# Mutating an antibody against a FaeA/PapI family regulator

The target is a FaeA/PapI family transcriptional regulator from Enterobacter roggenkampii.

Target sequence: MEVLVLQPEKYKSNNTDIGKSEMHKRNIYEQLLNLCSPVIFPPPPYDLWVKTRDIADKCNISIYSARLYLLELESDGKIMCSHQIVNNSLRWYPKMQF

Starting antibody Fv, with heavy (HC) and light (LC) chains each numbered sequentially: VH: QVQLQQSGAELMKPGASVKISCKSTGYSFTRQFMEWIKQRPGHGLEWIGEIFAGSGFTNYNEKFKGKATFTADTSSNTAYMQLSSLTFEDSAVYYCARVDLSYDEPGLEYWGQGTSVTVSS VL: DIVMTQSPSSLSASLGGRVTITCKASQDIHKVLGWYQHRPGKGPRLLIHYASSLQPGIPSRFSGGGSGRDYSFNISNLEPEDIATYYCLQEELPSTFGGGTKLEIK

The two are predicted to dock like this:
Amino acid sequence: MEVLVLQPEKYKSNNTDIGKSEMHKRNIYEQLLNLCSPVIFPPPPYDLWVKTRDIADKCNISIYSARLYLLELESDGKIMCSHQIVNNSLRWYPKMQF
Amino acid sequence: QVQLQQSGAELMKPGASVKISCKSTGYSFTRQFMEWIKQRPGHGLEWIGEIFAGSGFTNYNEKFKGKATFTADTSSNTAYMQLSSLTFEDSAVYYCARVDLSYDEPGLEYWGQGTSVTVSS
Amino acid sequence: DIVMTQSPSSLSASLGGRVTITCKASQDIHKVLGWYQHRPGKGPRLLIHYASSLQPGIPSRFSGGGSGRDYSFNISNLEPEDIATYYCLQEELPSTFGGGTKLEIK
């Protein structure tokens, strides 16, 4: 059985995007935790939160993909967004999990 | 294939508000940003901001905060920009645009046809 | 905000000639920059993404390059349809256009 490795950017399919989206979201979440270590609550001021570029570089993905997955993680209740530009970037921080 | 279809030209008076639409076809509306751009003769192109239709997340150029408001209707795949308190300086052609996600670091490949707004007494 | 300084603001060149347009960013933009053509009576058109990657269907006489803060755009073998205003756009947030370069062909 031949296995095709598909890159999301080369194959415009919603089904393909969903599968790879979950893999990217998990990796992004883990890297956010690492970049924020130690995670504290209440969170620090926004200028100490993680930049989108830091996530993109750490995960070796485009800044557009990083923004998409980070917004999905926020929608999933996993992380928080500054919802404003702080020193030329949106800022990200983990949300408290029980 | 992505197509962006904007609403028609608007002739407006100062102080009024106008709402421009941008209907998207071709693939998923909710998993991508819609960008808004202003083209005023003699002043070049300006990025107004963006909306992520799936969550309603918006991000505005500071210059346009309080002037522009983005919304989206996912049931009709339509993004909207409202311009408030119109002045002569708001007379321009306004574009919606999107990236092509088939590229790692894409540019704005898809553009609407433009909506002309003219503000005059 | 990231300021994009585009030079020159206007330019006149001969058919078959070559022109160079530059954009300098106020900080590193990691090649997240596109070049756009805006012809009279038409909407903007993307020519180059990621500083140097030519869009499908765009003639190879268009090219781009650079990194960090310093970017360039070239048109060789100028043709009449190249009469337009050209813009760079950086797409780290918030996105900002360069001031534009109006190209005339004499």
């Amino acid at each position: 059985m031949e296995v095709l490795v598909l890159q999301p950017e080369k194959y415009k399919s919603n089904n393909t995007d969903i599968g790879k989206s979950e893999m990217h979201k998990r990796n992004i979440y883990e890297q956010l935790l690492n970049l924020c270590s130690p995670v504290i609550f209440p969170p620090p001021p926004y200028d100490l939160w993680v930049k989108t570029r830091d996530i993109a570089d750490k995960c070796n993905i485009s800044i557009y993909s990083a923004r998409l997955y980070l917004l999905e993680l926020e929608s999933d209740g996993k992380i928080m967004c500054s919802h404003q530009i702080v020193n030329n970037s949106l800022r990200w921080y983990p949300k408290m999990q029980f | 294939q992505v197509q962006l279809q904007q609403s028609g030209a608007e002739l407006m008076k100062p102080g009024a508000s106008v709402k421009i639409s941008c209907k998207s076809t071709g693939y998923s509306f909710t998993r991508q940003f819609m960008e808004w751009i202003k083209q005023r003769p003699g002043h070049g192109l300006e990025w107004i901001g963006e909306i992520f239709a799936g969550s309603g997340f918006t991000n505005y150029n500071e210059k346009f905060k309080g002037k522009a408001t983005f919304t989206a209707d996912t049931s009709s795949n339509t993004a909207y920009m409202q311009l408030s308190s119109l002045t002569f300086e708001d007379s321009a052609v306004y574009y919606c645009a999107r990236v092509d996600l088939s590229y790692d670091e894409p540019g704005l490949e898809y553009w609407g046809q433009g909506t002309s707004v003219t503000v005059s007494s | 905000d990231i300021v994009m300084t585009q030079s020159p603001s206007s330019l006149s060149a001969s058919l078959g000639g070559r022109v160079t347009i530059t954009c300098k960013a106020s900080q590193d933009i990691h090649k997240v920059l596109g070049w756009y053509q805006h012809r009279p009576g038409k909407g903007p058109r993307l020519l180059i993404h990621y500083a140097s990657s030519l869009q499908p269907g765009i003639p190879s006489r268009f090219s781009g390059g650079g990194s960090g803060r310093d970017y360039s755009f070239n048109i060789s073998n100028l043709e009449p349809e190249d009469i337009a205003t050209y813009y760079c756009l950086q797409e780290e947030l918030p996105s900002t256009f360069g001031g534009g370069t109006k190209l005339e062909i004499k």

Every structure and every effect on binding here is a computational prediction, not a measurement.

## LC E92W

How does LC E92W alter the interaction with the target?

Prediction: It is greatly diminished compared with the starting design, our first reference. LC Glu92, in CDR-L3, forms a salt bridge with target Arg53, whereas the mutant has no reliable pose. Bulky, neutral tryptophan cannot supply that charge pairing, which probably explains the loss.

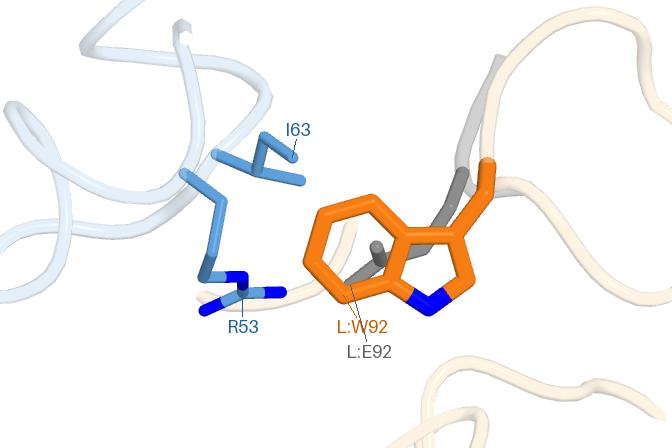
LC E92W laid onto the reference pose near target Arg53 and Ile63, with the old side chain gray, the new one orange and target residues blue. Only one of the repeated predictions is pictured each time, with dashes for its possible hydrogen bonds; the text goes by what most predictions agree on, which may be fewer bonds.

## LC L93F

If you try LC L93F, what should you anticipate for binding?

Prediction: A decline. LC Leu93 in CDR-L3 nestles against target Arg67, Ile85 and Leu90. With phenylalanine, the antibody cannot be placed confidently. Both residues are hydrophobic, so the larger, rigid ring may simply fit poorly.

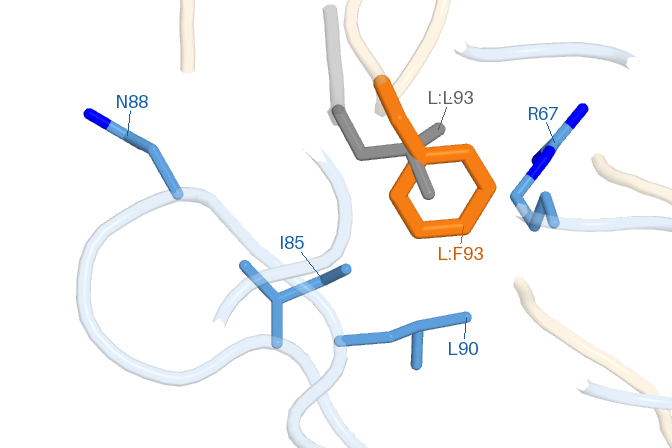
LC L93F beside target Arg67, Ile85, Asn88 and Leu90.

## HC V99I + LC H30F

Would HC V99I + LC H30F be a step backward?

Prediction: No, more like standing still. HC residue 99 in CDR-H3 still touches target Tyr64, and LC residue 30 in CDR-L1 still meets target Arg53, as suits fairly conservative swaps. New contacts elsewhere, with target Leu68 and Asn88, bring no clear benefit, and the reference stays.

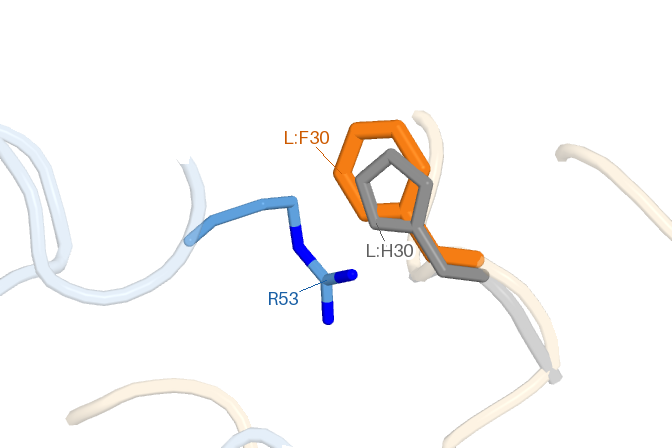
LC H30F beside target Arg53.

## HC P106A

Is the HC P106A mutant likely to gain or lose affinity?

Prediction: Likely to lose it. HC Pro106 in CDR-H3 rests against target Tyr64, and alanine leaves the pose uncertain. Proline both stiffens loops and sits well against aromatic rings, so either property could be missed.

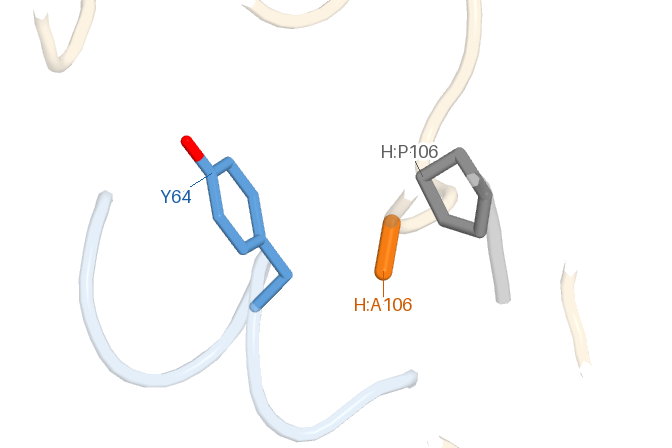
HC P106A beside target Tyr64.

## HC D100E

What does HC D100E do to the interaction?

Prediction: It weakens it. HC Asp100 in CDR-H3 has no consistent contact with the target, yet lengthening it while keeping its charge yields no dependable pose. The contacts do not explain this, though an effect on loop shape is possible.

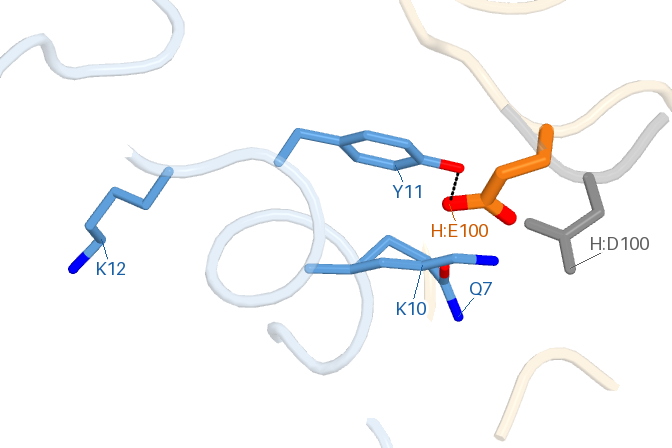
HC D100E with target Gln7, Lys10, Tyr11 and Lys12.

## HC F33Y + HC D100K

What outcome would you expect from HC F33Y + HC D100K?

Prediction: A steep decline, with no convincing pose. HC Phe33 in CDR-H1 lies against target Arg67, Leu68 and Leu71, a largely nonpolar helical patch that may not welcome a hydroxyl. The charge reversal in CDR-H3 could also be responsible.

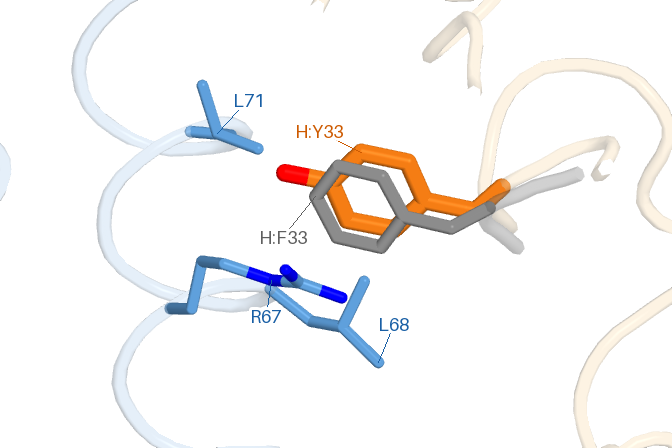
HC F33Y beside target Arg67, Leu68 and Leu71.

## HC Y27N + LC Q27H

Would HC Y27N + LC Q27H set this binder back?

Prediction: No, it is a step forward, and the mutant becomes the reference. HC residue 27 in CDR-H1 has no lasting target contact before or after. In CDR-L1, histidine gives up the hydrogen bond from LC Gln27 to target Asn88, which LC Ile2 now touches. These contacts offer no clear explanation, and neither mutation can be credited alone.

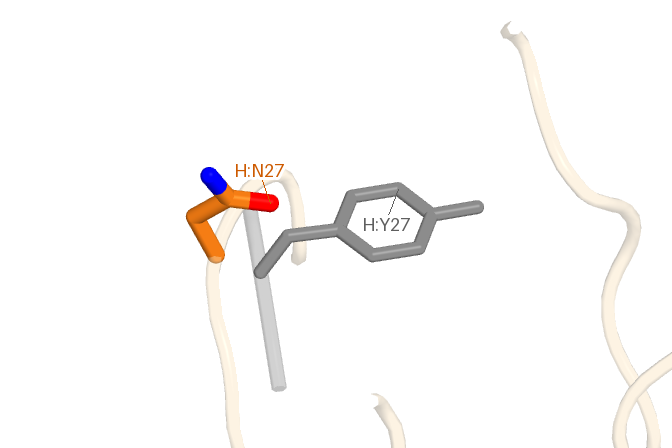
HC Y27N, with no target residue close enough to draw.

## HC E105P

Should affinity rise or fall with HC E105P?

Prediction: It is likely to fall sharply. HC Glu105 in CDR-H3 leans on target Ser62, while the mutant lacks a trustworthy pose. Proline restricts the backbone and removes its amide hydrogen, which may distort the loop, especially right beside HC Pro106.

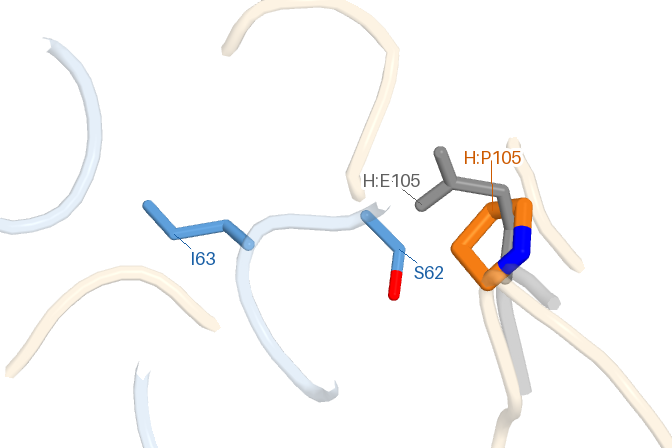
HC E105P laid onto the reference pose near target Ser62 and Ile63.

## HC F52S

How does HC F52S change the interaction?

Prediction: It is diminished. HC Phe52 in CDR-H2 covers target Leu68 and Leu71, but serine only grazes Leu68. HC Phe57 also loses a contact with target Cys81. A small polar residue is probably a poor replacement for a ring over these leucines.

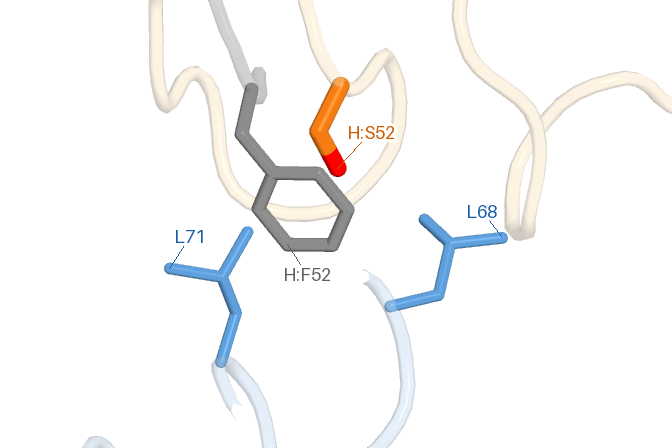
HC F52S beside target Leu68 and Leu71.

## LC P94R

If you introduce LC P94R, what happens to binding?

Prediction: It improves, giving a new reference. Arginine keeps proline's contact with target Ile85, but the pose moves. HC Phe33 gains a backbone hydrogen bond to target Tyr64, and LC Leu93 trades target Arg67 for Asn88. LC Ile2 leaves Asn88, and HC Phe57 leaves target Cys81. Removing proline may let CDR-L3 settle differently, and no salt bridge points to a role for the new charge.

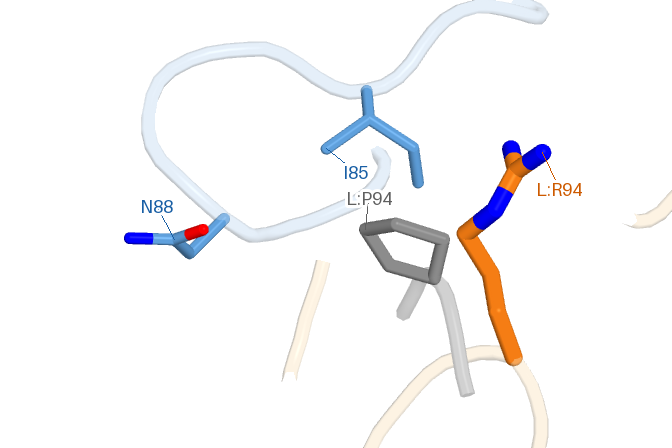
LC P94R beside target Ile85 and Asn88.

## LC E91Q

Is LC E91Q a step backward?

Prediction: No, a step forward, and it joins the reference. Both glutamate and glutamine at this CDR-L3 position only brush target Ile63, and LC Arg94 loses its contact with target Ile85. The contacts do not account for the gain, but removing a charge near a nonpolar surface may make it cheaper to shed water.

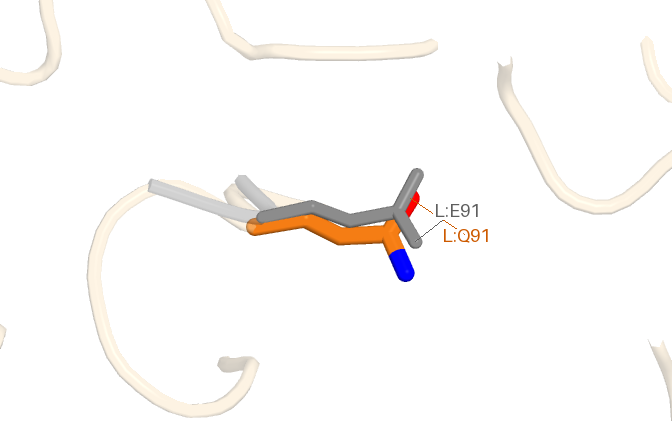
LC E91Q, with no target residue near enough to show.

## HC F33Y + HC P106V

Is HC F33Y + HC P106V likely to gain or lose affinity?

Prediction: Likely to lose a great deal, with the pose left unresolved. In the reference, both HC Phe33 and HC Pro106 touch target Tyr64, with Phe33 also covering Arg67, Leu68 and Leu71. An added hydroxyl or a lost proline ring could upset this cluster, and their effects cannot be separated.

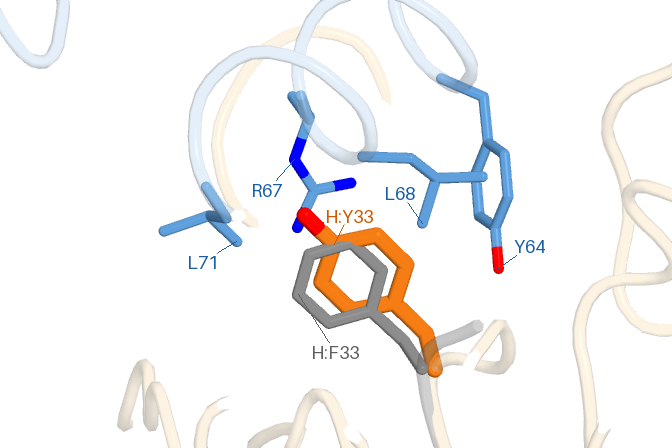
HC F33Y laid onto the reference pose near target Tyr64, Arg67, Leu68 and Leu71.

## HC F33V

How does HC F33V affect the interaction?

Prediction: It is much weaker. Valine still touches target Tyr64, but loses the backbone hydrogen bond and the reach to Arg67, Leu68 and Leu71. The antibody shifts, breaking HC Glu50's salt bridge to target Arg67 and HC Asp104's backbone hydrogen bond to target Ser62. New hydrogen bonds from HC Glu35 and HC Glu50 to Tyr64 apparently cannot make up for the missing ring.

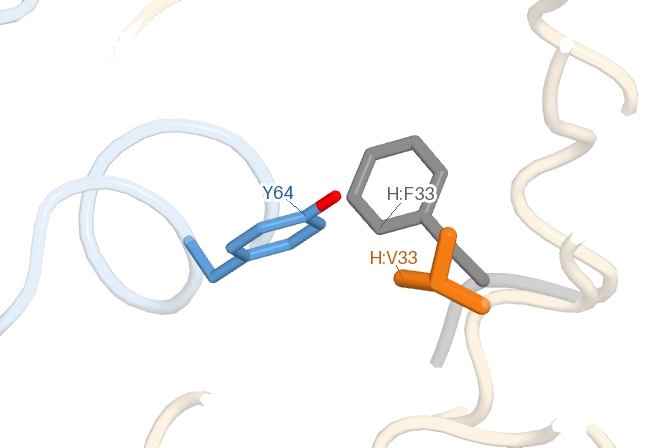
HC F33V beside target Tyr64, with the old binder laid onto the new pose.

## LC E92P + LC L93V

What would you anticipate from LC E92P + LC L93V?

Prediction: A large decline. LC Pro92 touches target Ile63 and Arg67 instead of pairing with Arg53, and LC Val93 meets target Ile85 instead of Asn88. HC Phe33 also loses its hydrogen bond to target Tyr64. The missing salt bridge is a plausible cause, as with LC E92W, though either mutation may contribute.

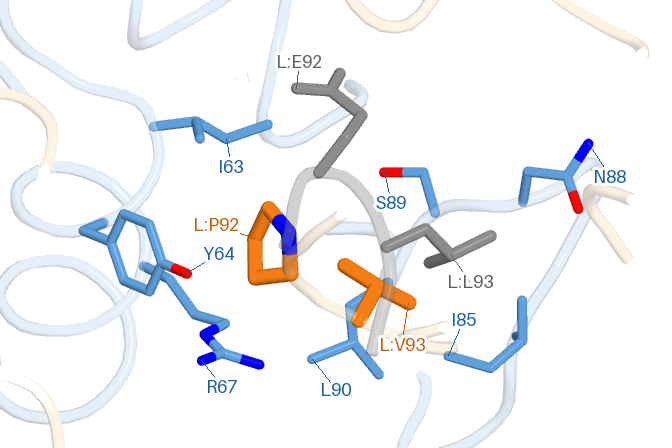
LC E92P + LC L93V with target residues including Ile63, Arg67, Ile85 and Asn88.

## HC L101F

Would HC L101F be a setback?

Prediction: Yes, binding worsens greatly. HC Leu101 in CDR-H3 sits against target Tyr64, and phenylalanine reaches Leu68 as well. However, the pose changes and HC Asp104 loses its hydrogen bond to target Ser62, suggesting that the extra bulk displaces the loop.

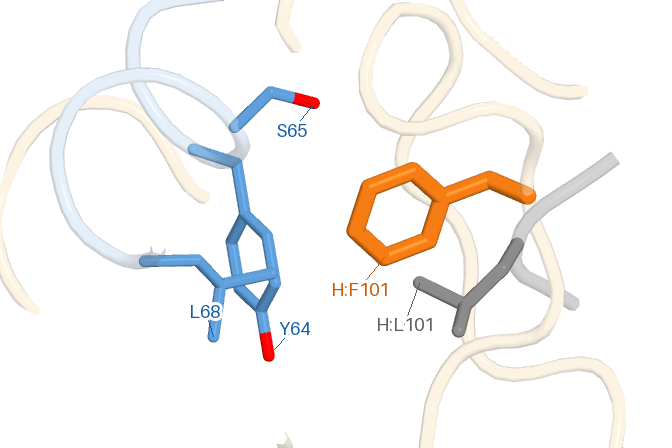
HC L101F beside target Tyr64, Ser65 and Leu68.

## HC F57Y + HC L101Q

Should HC F57Y + HC L101Q raise or lower affinity?

Prediction: It likely lowers it. In CDR-H2, HC Tyr57 keeps target Leu71 and Leu90 but loses His83, while polar HC Gln101 lets go of target Tyr64. The rearranged pose gains hydrogen bonds to target Tyr64 and Arg53 but drops the backbone bonds to Tyr64 and Ser62. Reduced nonpolar packing from either mutation could be the cause.

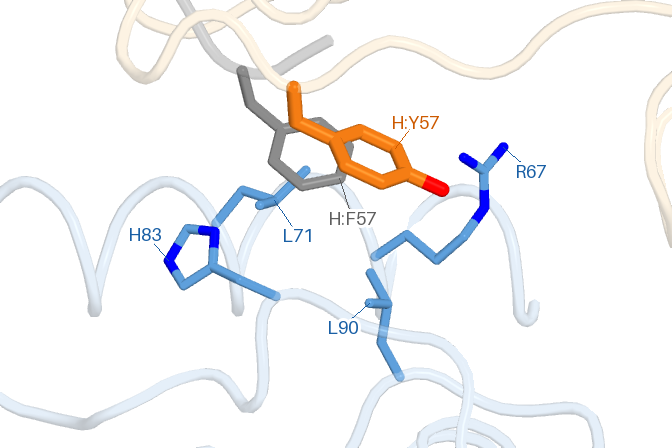
HC F57Y beside target Arg67, Leu71, His83 and Leu90.

## HC Y27N + LC Q27H + LC E91Q + LC P94R

The best design carries these four mutations. Its predicted binding is far better than that of the starting design, with moderate confidence in the modelled interface.

Final sequence: VH: QVQLQQSGAELMKPGASVKISCKSTGNSFTRQFMEWIKQRPGHGLEWIGEIFAGSGFTNYNEKFKGKATFTADTSSNTAYMQLSSLTFEDSAVYYCARVDLSYDEPGLEYWGQGTSVTVSS VL: DIVMTQSPSSLSASLGGRVTITCKASHDIHKVLGWYQHRPGKGPRLLIHYASSLQPGIPSRFSGGGSGRDYSFNISNLEPEDIATYYCLQQELRSTFGGGTKLEIK

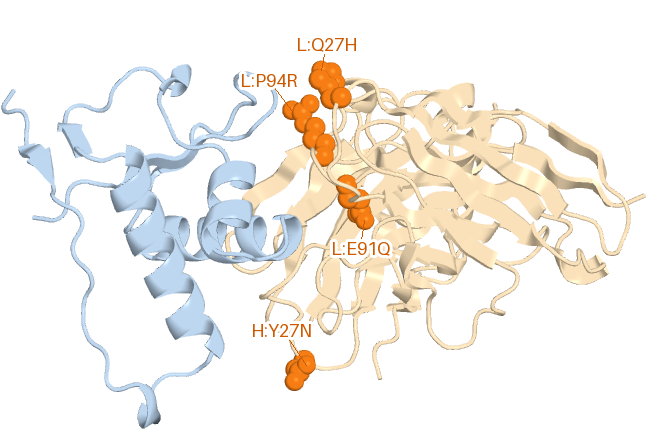
The final complex, with the target pale blue, the binder pale orange and the mutated side chains as orange spheres.

## What this target wants from a binder

The predictions favor aromatic, nonpolar cover for the target helix bearing Tyr64, Leu68 and Leu71. HC Phe33, Phe52 and Phe57 supply it, and shrinking either of the first two hurts. Around target Tyr64, they favor the moderately sized nonpolar residues HC Val99, Leu101 and Pro106.

Acidic partners suit the target's arginines: LC Glu92 for Arg53 and HC Glu50 for Arg67, although Glu50 itself is never mutated. HC Asp104 and Glu105 hold target Ser62 and Ile63, while LC His30, Val32 and Leu93 meet target Arg53, Ile63 and Asn88, respectively.

The predictions disfavor phenylalanine at LC 93 or HC 101, proline at HC 105, and the tested replacements of HC Asp100, HC Pro106 and LC Glu92. HC F33Y is suspect, but appears only in pairs. None of the retained mutations makes a firm target contact in the final model, so the favored approach is to preserve the central contacts and adjust the residues around them.